An arginine in a loop of the target, a histidine kinase from Paracoccaceae, leads into a short strand whose backbone is available for pairing. Hydrophobic side chains and a pair of lysines lie nearby, and a 63-residue minibinder is modelled against this surface.

Target sequence: MLVSQILKNKAAGIVTIGPKATLREVVDLLSTRRIGAVVVSTDGKKVKGIVSERDIVRELGRAGPEALNQPVEKVMTRAIYGCAPGDNTDTVLETMTTRRFRHMPVMEDNVMVGFISIGDVVAARLSELQMEKDALTGMIMGN

Starting binder: MRLLFFIFDDEDDSSTFFYEDDDGKILRLGDDGSFYVSSDRARLIFDAFASDDYAYLRSLLRQ

Predicted starting complex, target first:
């Protein structure tokens, strides 16, 4: 299964926030959208960074609740694992698990075209296995 | 070419991309073009990236 197939099945566009937004605004966005990470971008195409729930928790632990007033650009991750629409999802999942990260931008010609989570990849693999099971069951039933 | 990772630099408002080719060689792509990175230098860059030390990683890229 290819990363592009995951993107085709996702309903929503890419959630982004500006680099000058505060961590409080990031927390509100993560909570409202029920997501674990957001991309920091001004134009929705160039990835400046990623900020996750884990990043915010770590910063709150380090600096206390006043960290919520800091701009996201001070805490965001700027060195980011990426993938492409033509990448195999097995390779992507292996990278996420071995490198211990849960989110990956999908890049095409240096432009972000998607943003996927480990949950998206796992869900896609479970759906693929279910379709294989259903096809096999249909063969047994004479369908 | 498989994309491995990329790095955003606030000072230049630029990004640097690292790819792996079919032979396992590492290509670095920036605004000024691309070039292959030696195995020893690629190892330093990947170690800095894996340690989540952005300041060190950025210093390596500017050498």
């Amino acid at each position: 299964m290819l990363v592009s197939q995951i993107l085709k099945n996702k309903a929503a566009g890419i959630v982004t926030i500006g680099p000058k937004a505060t961590l409080r605004e990031v927390v509100d966005l993560l909570s409202t959208r029920r997501i674990g990470a957001v991309v920091v971008s001004t134009d929705g195409k160039k990835v400046k960074g990623i900020v996750s729930e884990r990043d915010i928790v770590r910063e709150l632990g380090r600096a206390g609740p006043e960290a919520l007033n800091q701009p996201v650009e001070k805490v965001m991750t700027r060195a980011i694992y990426g993938c492409a629409p033509g990448d195999n999802t097995d390779t992507v999942l292996e990278t996420m698990t071995t490198r211990r990260f849960r989110h990956m931008p999908v890049m095409e010609d240096n432009v972000m075209v998607g943003f996927i989570s480990i949950g998206d990849v796992v869900a896609a693999r479970l759906s693929e296995l279910q379709m294989e099971k259903d096809a096999l069951t249909g063969m047994i039933m004479g369908n | 070419m498989r994309l491995l990772f990329f790095i955003f630099d606030d000072e230049d408002d630029s990004s640097t991309f690292f790819y792996e080719d079919d032979d396992g060689k590492i290509l670095r792509l920036g605004d000024d073009g691309s070039f292959y990175v030696s195995s020893d230098r690629a190892r330093l860059i990947f170690d800095a990236f894996a340690s989540d030390d952005y300041a060190y990683l950025r210093s390596l890229l500017r050498q």

The binder's first strand forms backbone hydrogen bonds with that arginine, target Arg78, and with target Ile80 and Gly82. Each mutant is built on the current lead, initially the starting binder, and compared with it. All structures and outcomes reflect a computed view of the interface, not a laboratory measurement.

## Mutant 1

In Arg2Tyr + Asp13Ser + Asp52Leu, the most engaged residue replaced is Asp13, which forms salt bridges with target Lys46 and Lys48 and a backbone hydrogen bond to the former. Binder Arg2 and Asp52 only graze target Thr91 and Thr77, respectively. In silico, the combination should sharply lower affinity. No reliable bound structure emerges; loss of charge pairing is a plausible cause, although the mutations are not separated.

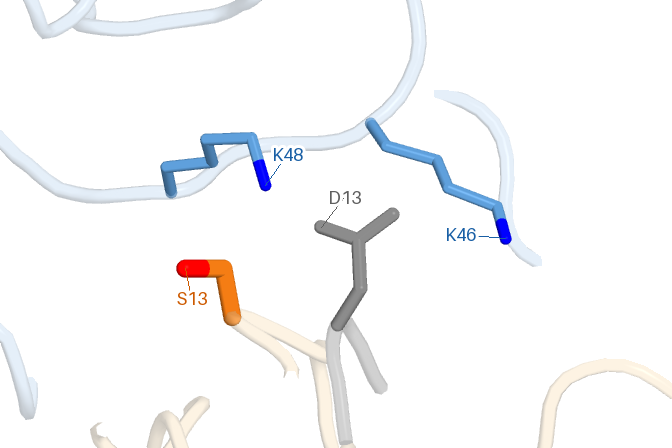
Asp13Ser, with the old side chain in gray, the new one in orange, and target Lys46 and Lys48 in blue. These views use one predicted model apiece and draw its polar contacts as dashes; some don't hold up in repeat predictions, and the text doesn't count them.

## Mutant 2

Leu3Phe alters a first-strand residue that rests against target Gly82 and Met107. Relative to the current lead, it is predicted to make a much poorer binder. The complex cannot be placed with confidence, perhaps because a rigid ring does not fit where leucine does.

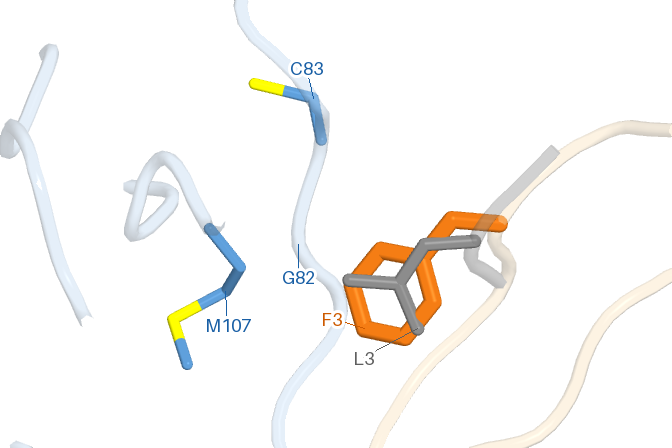
Leu3Phe beside target Gly82, Cys83 and Met107.

## Mutant 3

Arg2Thr + Leu4Met + Phe8Pro changes the first strand, where Arg2 brushes target Thr91 and Leu4 pairs with the backbone of target Gly82. Binder Phe8 lies against target Lys46 and Lys48 and pairs with the backbone of target Arg78. Per the model, binding moves downward.

Met4 keeps its backbone bond. Pro8 contacts target Val47, Lys48 and Ile80 but loses the bond to Arg78, while binder Asp13 and Tyr19 release target Lys46 and Asn110, respectively. Proline lacks an amide hydrogen and probably disturbs the strand pairing.

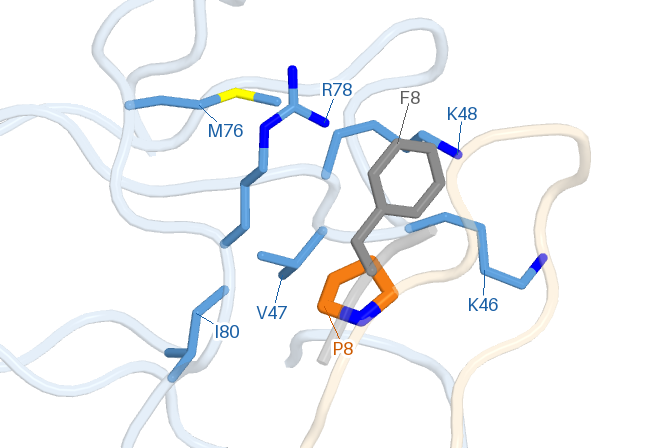
Phe8Pro among target Lys46, Val47, Lys48, Arg78 and Ile80.

## Mutant 4

Phe8Tyr adds a hydroxyl to the ring lying against target Lys46 and Lys48. When introduced into this binder, it is predicted to improve binding, and the mutant becomes the current lead. Tyr8 preserves the old contacts and also reaches target Met76. This broader packing may explain the gain, which comes despite binder Asp10 approaching the like-charged target Glu73.

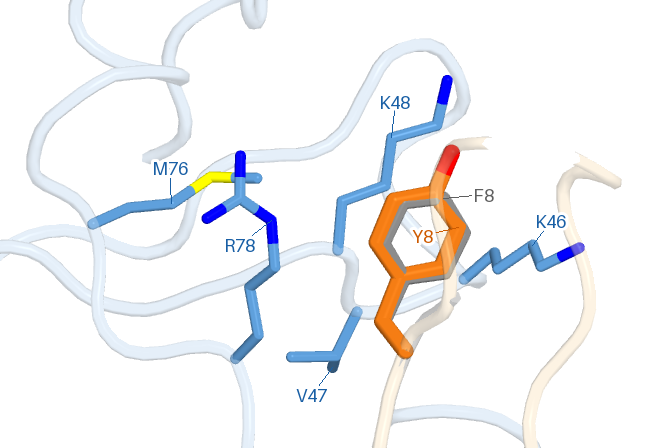
Phe8Tyr with target Lys46, Lys48, Met76 and Arg78.

## Mutant 5

Phe5Tyr + Phe17Trp + Phe46Leu replaces three rings. Phe5 skims target Ile80, Tyr81 and Gly82; Phe17, in the second strand, sits against target Met107 and Asn110; and Phe46, in the first helix, has no persistent partner. In silico, the set should lower affinity. Tyr5 and Leu46 both meet target Tyr81, and Trp17 retains the old partners, so the contacts do not explain the decline.

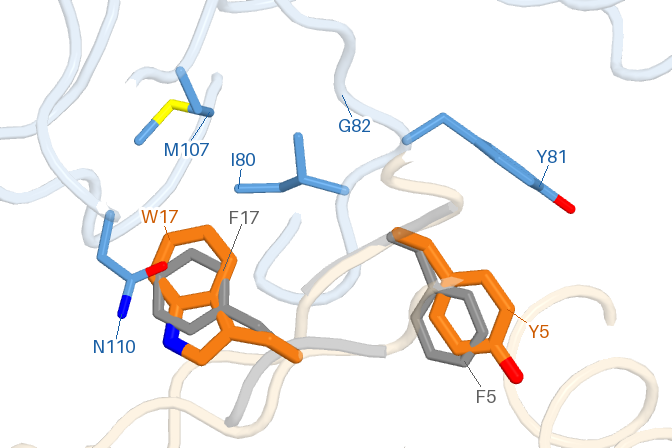
Phe17Trp and Phe5Tyr near target Tyr81, Met107 and Asn110.

## Mutant 6

Phe5Tyr + Ala42His + Phe49Ile combines the lightly engaged Phe5 with two first-helix positions. Ala42 makes no lasting contact, whereas Phe49 covers target Ala79, Ile80 and Tyr81. The result is expected to be a poorer binder than the current lead.

Tyr5 meets target Tyr81 and His42 grazes target Arg99, but Ile49 holds only target Ala79. Binder Tyr8 loses target Met76, and the salt bridge to target Lys48 and hydrogen bond to target Asn110 disappear. Reduced coverage by the smaller isoleucine may contribute.

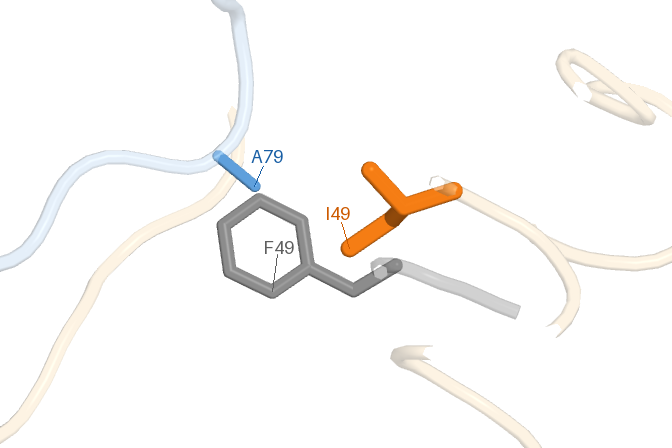
Phe49Ile beside target Ala79, with the old binder superposed on the new pose.

## Mutant 7

Phe46Leu alone removes a helix ring that has no stable contact with the target. Modelled binding moves neither appreciably up nor down, and the current lead stays. Leucine is equally unengaged, suggesting that this position contributes little.

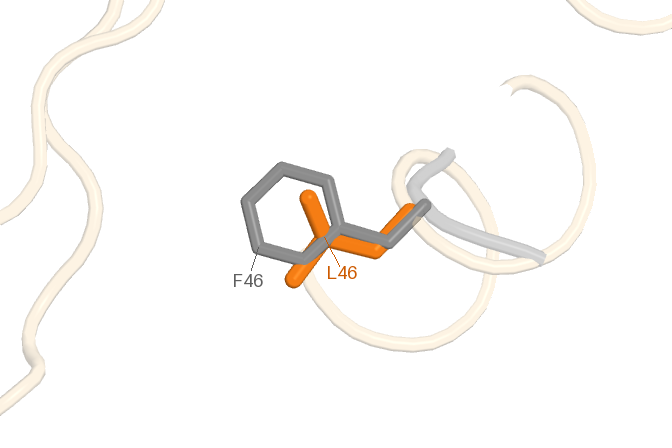
Phe46Leu, with no target residue close enough to draw.

## Mutant 8

Phe5Trp + Phe6Trp + Phe49Tyr enlarges three aromatic residues. Phe5 skims the target strand and Phe49 covers it, while Phe6 nestles among target Val47, Ile80, Pro105 and Met107 and pairs with the Ile80 backbone. Together, the mutations are predicted to impair binding severely. No dependable complex is obtained. Overfilling the hydrophobic patch around binder position 6 is a reasonable guess, but no mutation is isolated.

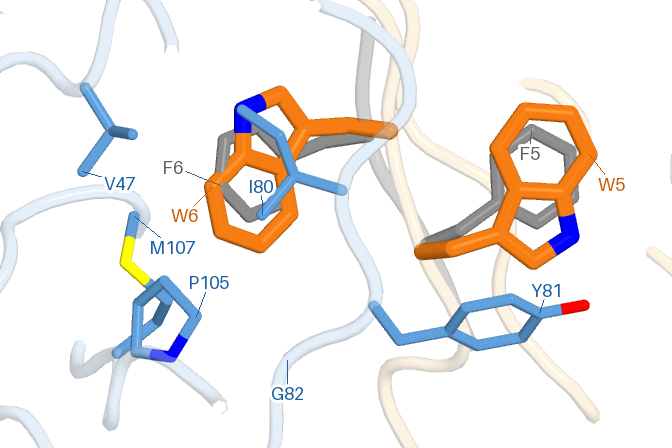
Phe6Trp and Phe5Trp with target Val47, Ile80, Tyr81, Pro105 and Met107.

## Mutant 9

In Tyr8Phe + Ile45Leu + Tyr54Phe, Tyr8 starts against target Lys46, Lys48 and Met76, and Tyr54, in the second helix, against target Arg78. Ile45 has no regular target partner. In silico, the combination should greatly lower affinity. Phe8 no longer reaches target Met76, Phe54 keeps target Arg78, and Leu45 remains unengaged. These modest differences do not account for so large a fall.

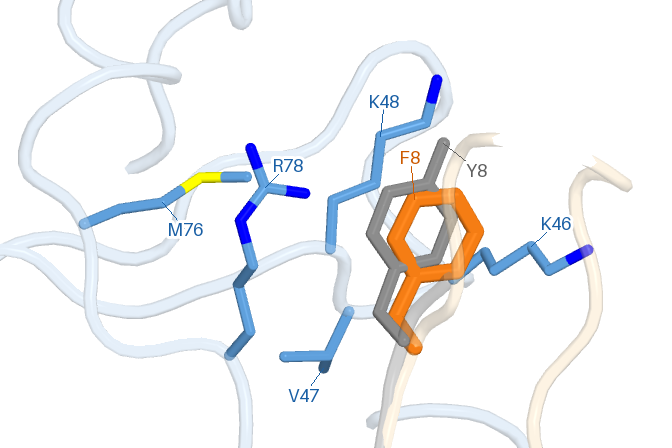
Tyr8Phe with target Lys46, Lys48, Met76 and Arg78.

## Mutant 10

Phe17Trp alone enlarges the ring facing target Met107 and Asn110. It makes a poorer predicted binder than the current lead. Trp17 keeps both partners, but binder Phe49 loses target Ala79, Ile80 and Tyr81. The bulkier indole may shift the binder, and new contacts from binder Arg2, Phe5 and Phe46 apparently fail to compensate.

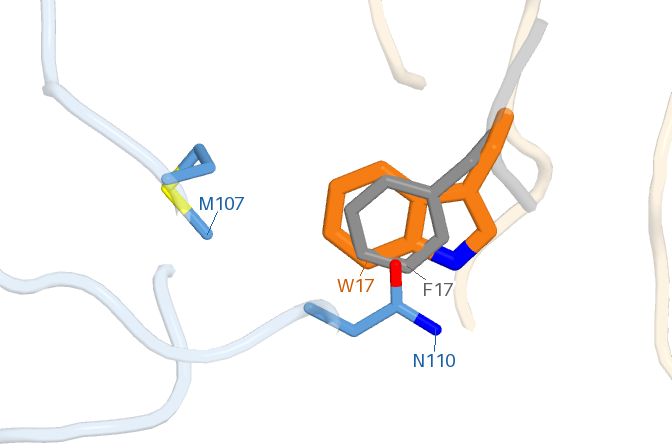
Phe17Trp beside target Met107 and Asn110.

## Mutant 11

Phe35Arg places a charge in the fourth strand, at a position without sustained target contact. Per the model, binding stays about level, and the mutation is not kept. Arg35 finds no partner either, which probably explains the indifference.

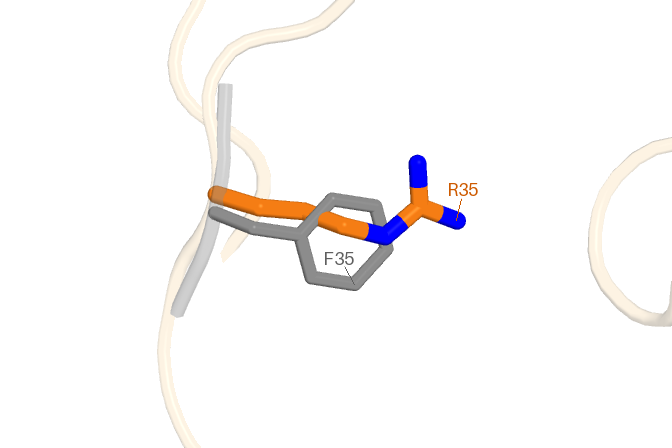
Phe35Arg, with no target residue within drawing range.

## Mutant 12

Phe5Ile substitutes a branched aliphatic chain for the ring that skims target Ile80, Tyr81 and Gly82. In this binder, it is expected to impair binding. Ile5 settles against target Tyr81 and binder Phe6 gains target Gly82, so the contacts offer no clear reason for the loss.

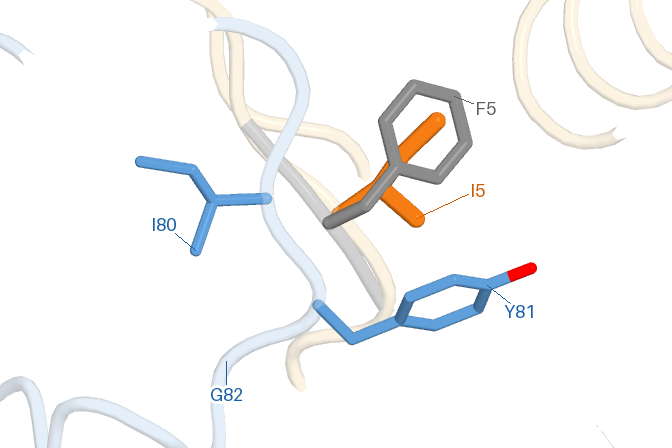
Phe5Ile near target Ile80, Tyr81 and Gly82.

## Mutant 13

Phe5Tyr adds a hydroxyl to the same loosely engaged ring. In silico, it should leave affinity essentially unaltered, and the current lead stands. Tyr5 contacts target Tyr81 just as isoleucine does, so aromatic character may matter more here than that contact.

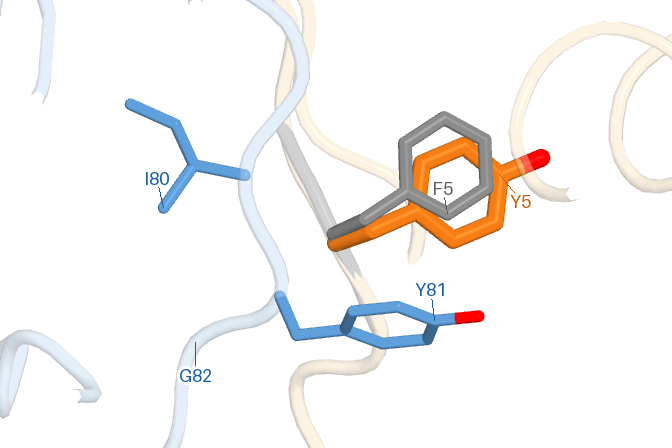
Phe5Tyr near target Ile80, Tyr81 and Gly82.

## Mutant 14

Ile7Val + Tyr8Phe + Leu29Val trims three side chains. Ile7 rests on target Ala79 and Tyr8 on target Lys46, Lys48 and Met76, while Leu29, in the third strand, brushes target Asn110. The mutant is predicted to be a better binder and becomes the current lead, carrying all three mutations.

Both valines keep the earlier contacts, and Phe8 now reaches target Met76 without a hydroxyl. The smaller side chains may let the sheet seat more favorably, but the contacts hardly change and no single mutation can be credited.

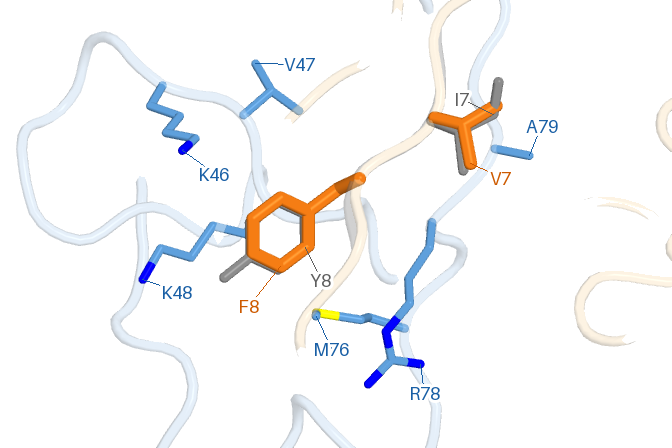
Tyr8Phe and Ile7Val with target Lys46, Lys48, Met76, Arg78 and Ala79.

## Mutant 15

Phe5Tyr + Asp10Pro + Phe46Leu changes two peripheral rings and a loop aspartate that lies against target Arg78 and forms a salt bridge with it. Modelled binding moves steeply downward. Pro10 still touches the arginine but cannot pair with its charge; Tyr5 meets target Tyr81, and Leu46 grazes target Tyr81 and Arg99. Because both ring mutations are individually neutral in the preceding lead, suspicion falls on the lost charge or a constrained loop.

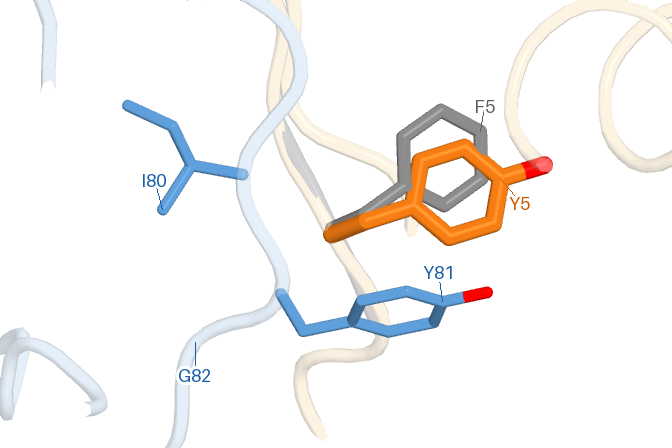
Phe5Tyr alongside target Ile80, Tyr81 and Gly82.

## Mutant 16

Phe46Leu is now made alone in the current lead, where Phe46 still lacks a steady partner. It has no appreciable effect on predicted binding and is not retained. Leu46 also stays unengaged, which supports Asp10Pro as the likely liability in the previous mutant.

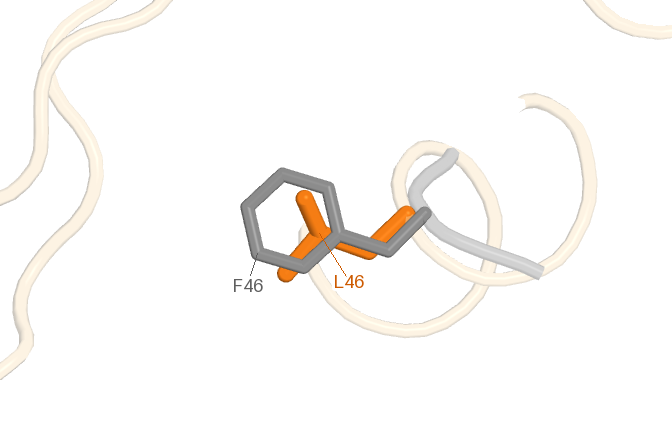
Phe46Leu, with no target residue near enough to show.

## Mutant 17

Asp13Trp replaces the second-strand carboxylate that bridges target Lys46 and Lys48. In silico, it should lower affinity substantially. Trp13 leans on target Lys48, but both salt bridges and the backbone hydrogen bond vanish. Binder Phe8 also loses target Met76, and binder Tyr19 loses target Asn110. Together with the earlier serine-containing mutant, this suggests that the lysines favor a compact acidic partner.

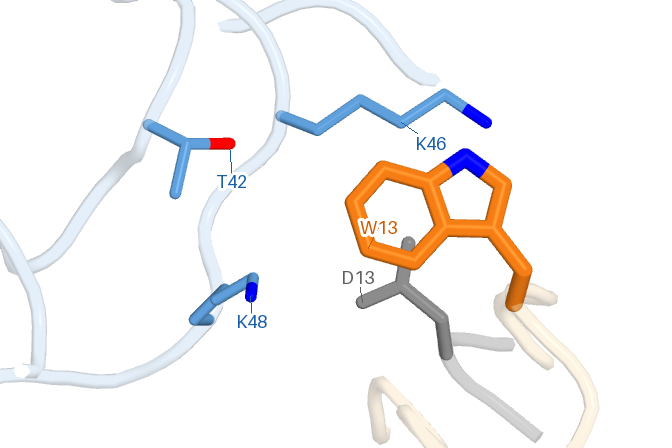
Asp13Trp beside target Thr42, Lys46 and Lys48.

## Mutant 18

Lys25Arg exchanges basic residues at a third-strand position with no lasting target contact. The mutant is computed to be roughly equivalent to the current lead, which is retained. Arg25 preserves the charge and likewise stays off the interface, presumably leaving little to change.

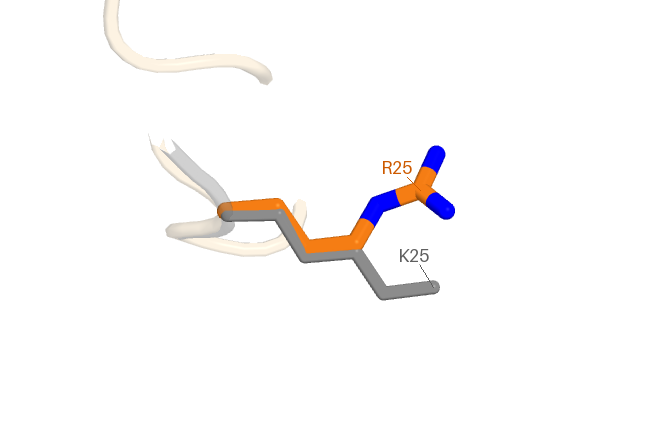
Lys25Arg, with no target residue close enough to appear.

## What the target favors

The best design overall is mutant 14, predicted to bind far better than the starting binder, with a confidently modelled interface. It differs from the start only by Ile7Val + Leu29Val, since position 8 returns to phenylalanine.

Final binder: MRLLFFVFDDEDDSSTFFYEDDDGKILRVGDDGSFYVSSDRARLIFDAFASDDYAYLRSLLRQ

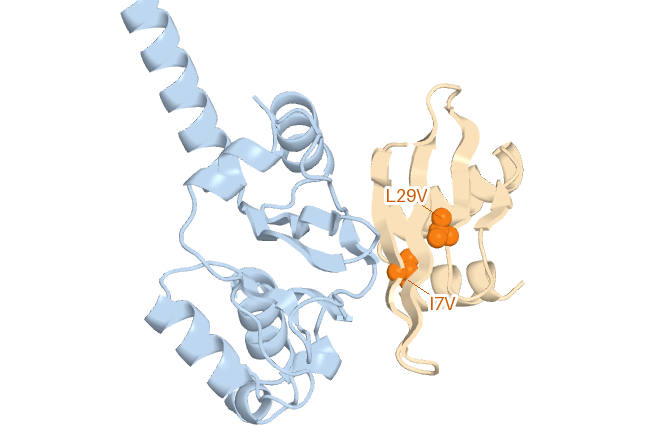
The final complex, with the target in pale blue, the binder in pale orange, and side chains that differ from the start as orange spheres.

The predictions favor a binder strand whose positions 4, 6 and 8 pair with the backbone of target Gly82, Ile80 and Arg78. Along it, they favor Leu3 against target Met107, Phe6 in the hydrophobic patch, a small branched residue at 7 over target Ala79, and phenylalanine or tyrosine at 8 reaching target Met76. Either of those rings suits position 5. Binder Phe17 and Phe49 extend the packing, Tyr19 hydrogen-bonds to target Asn110, and Tyr54 rests on target Arg78. Acidic residues complete the interface, with Asp13 between the target lysines and, less certainly, Asp10 at the arginine.

The predictions disfavor phenylalanine at binder position 3, isoleucine at 5, and tryptophan at 13 or 17. Combined mutants also caution against proline at 8 or 10, tryptophan at 6, and isoleucine at 49. The mutations tested at 25, 35 and 46 make little difference. Overall, modelled binding favors intact strand pairing, complementary charges and closely fitted side chains over added bulk.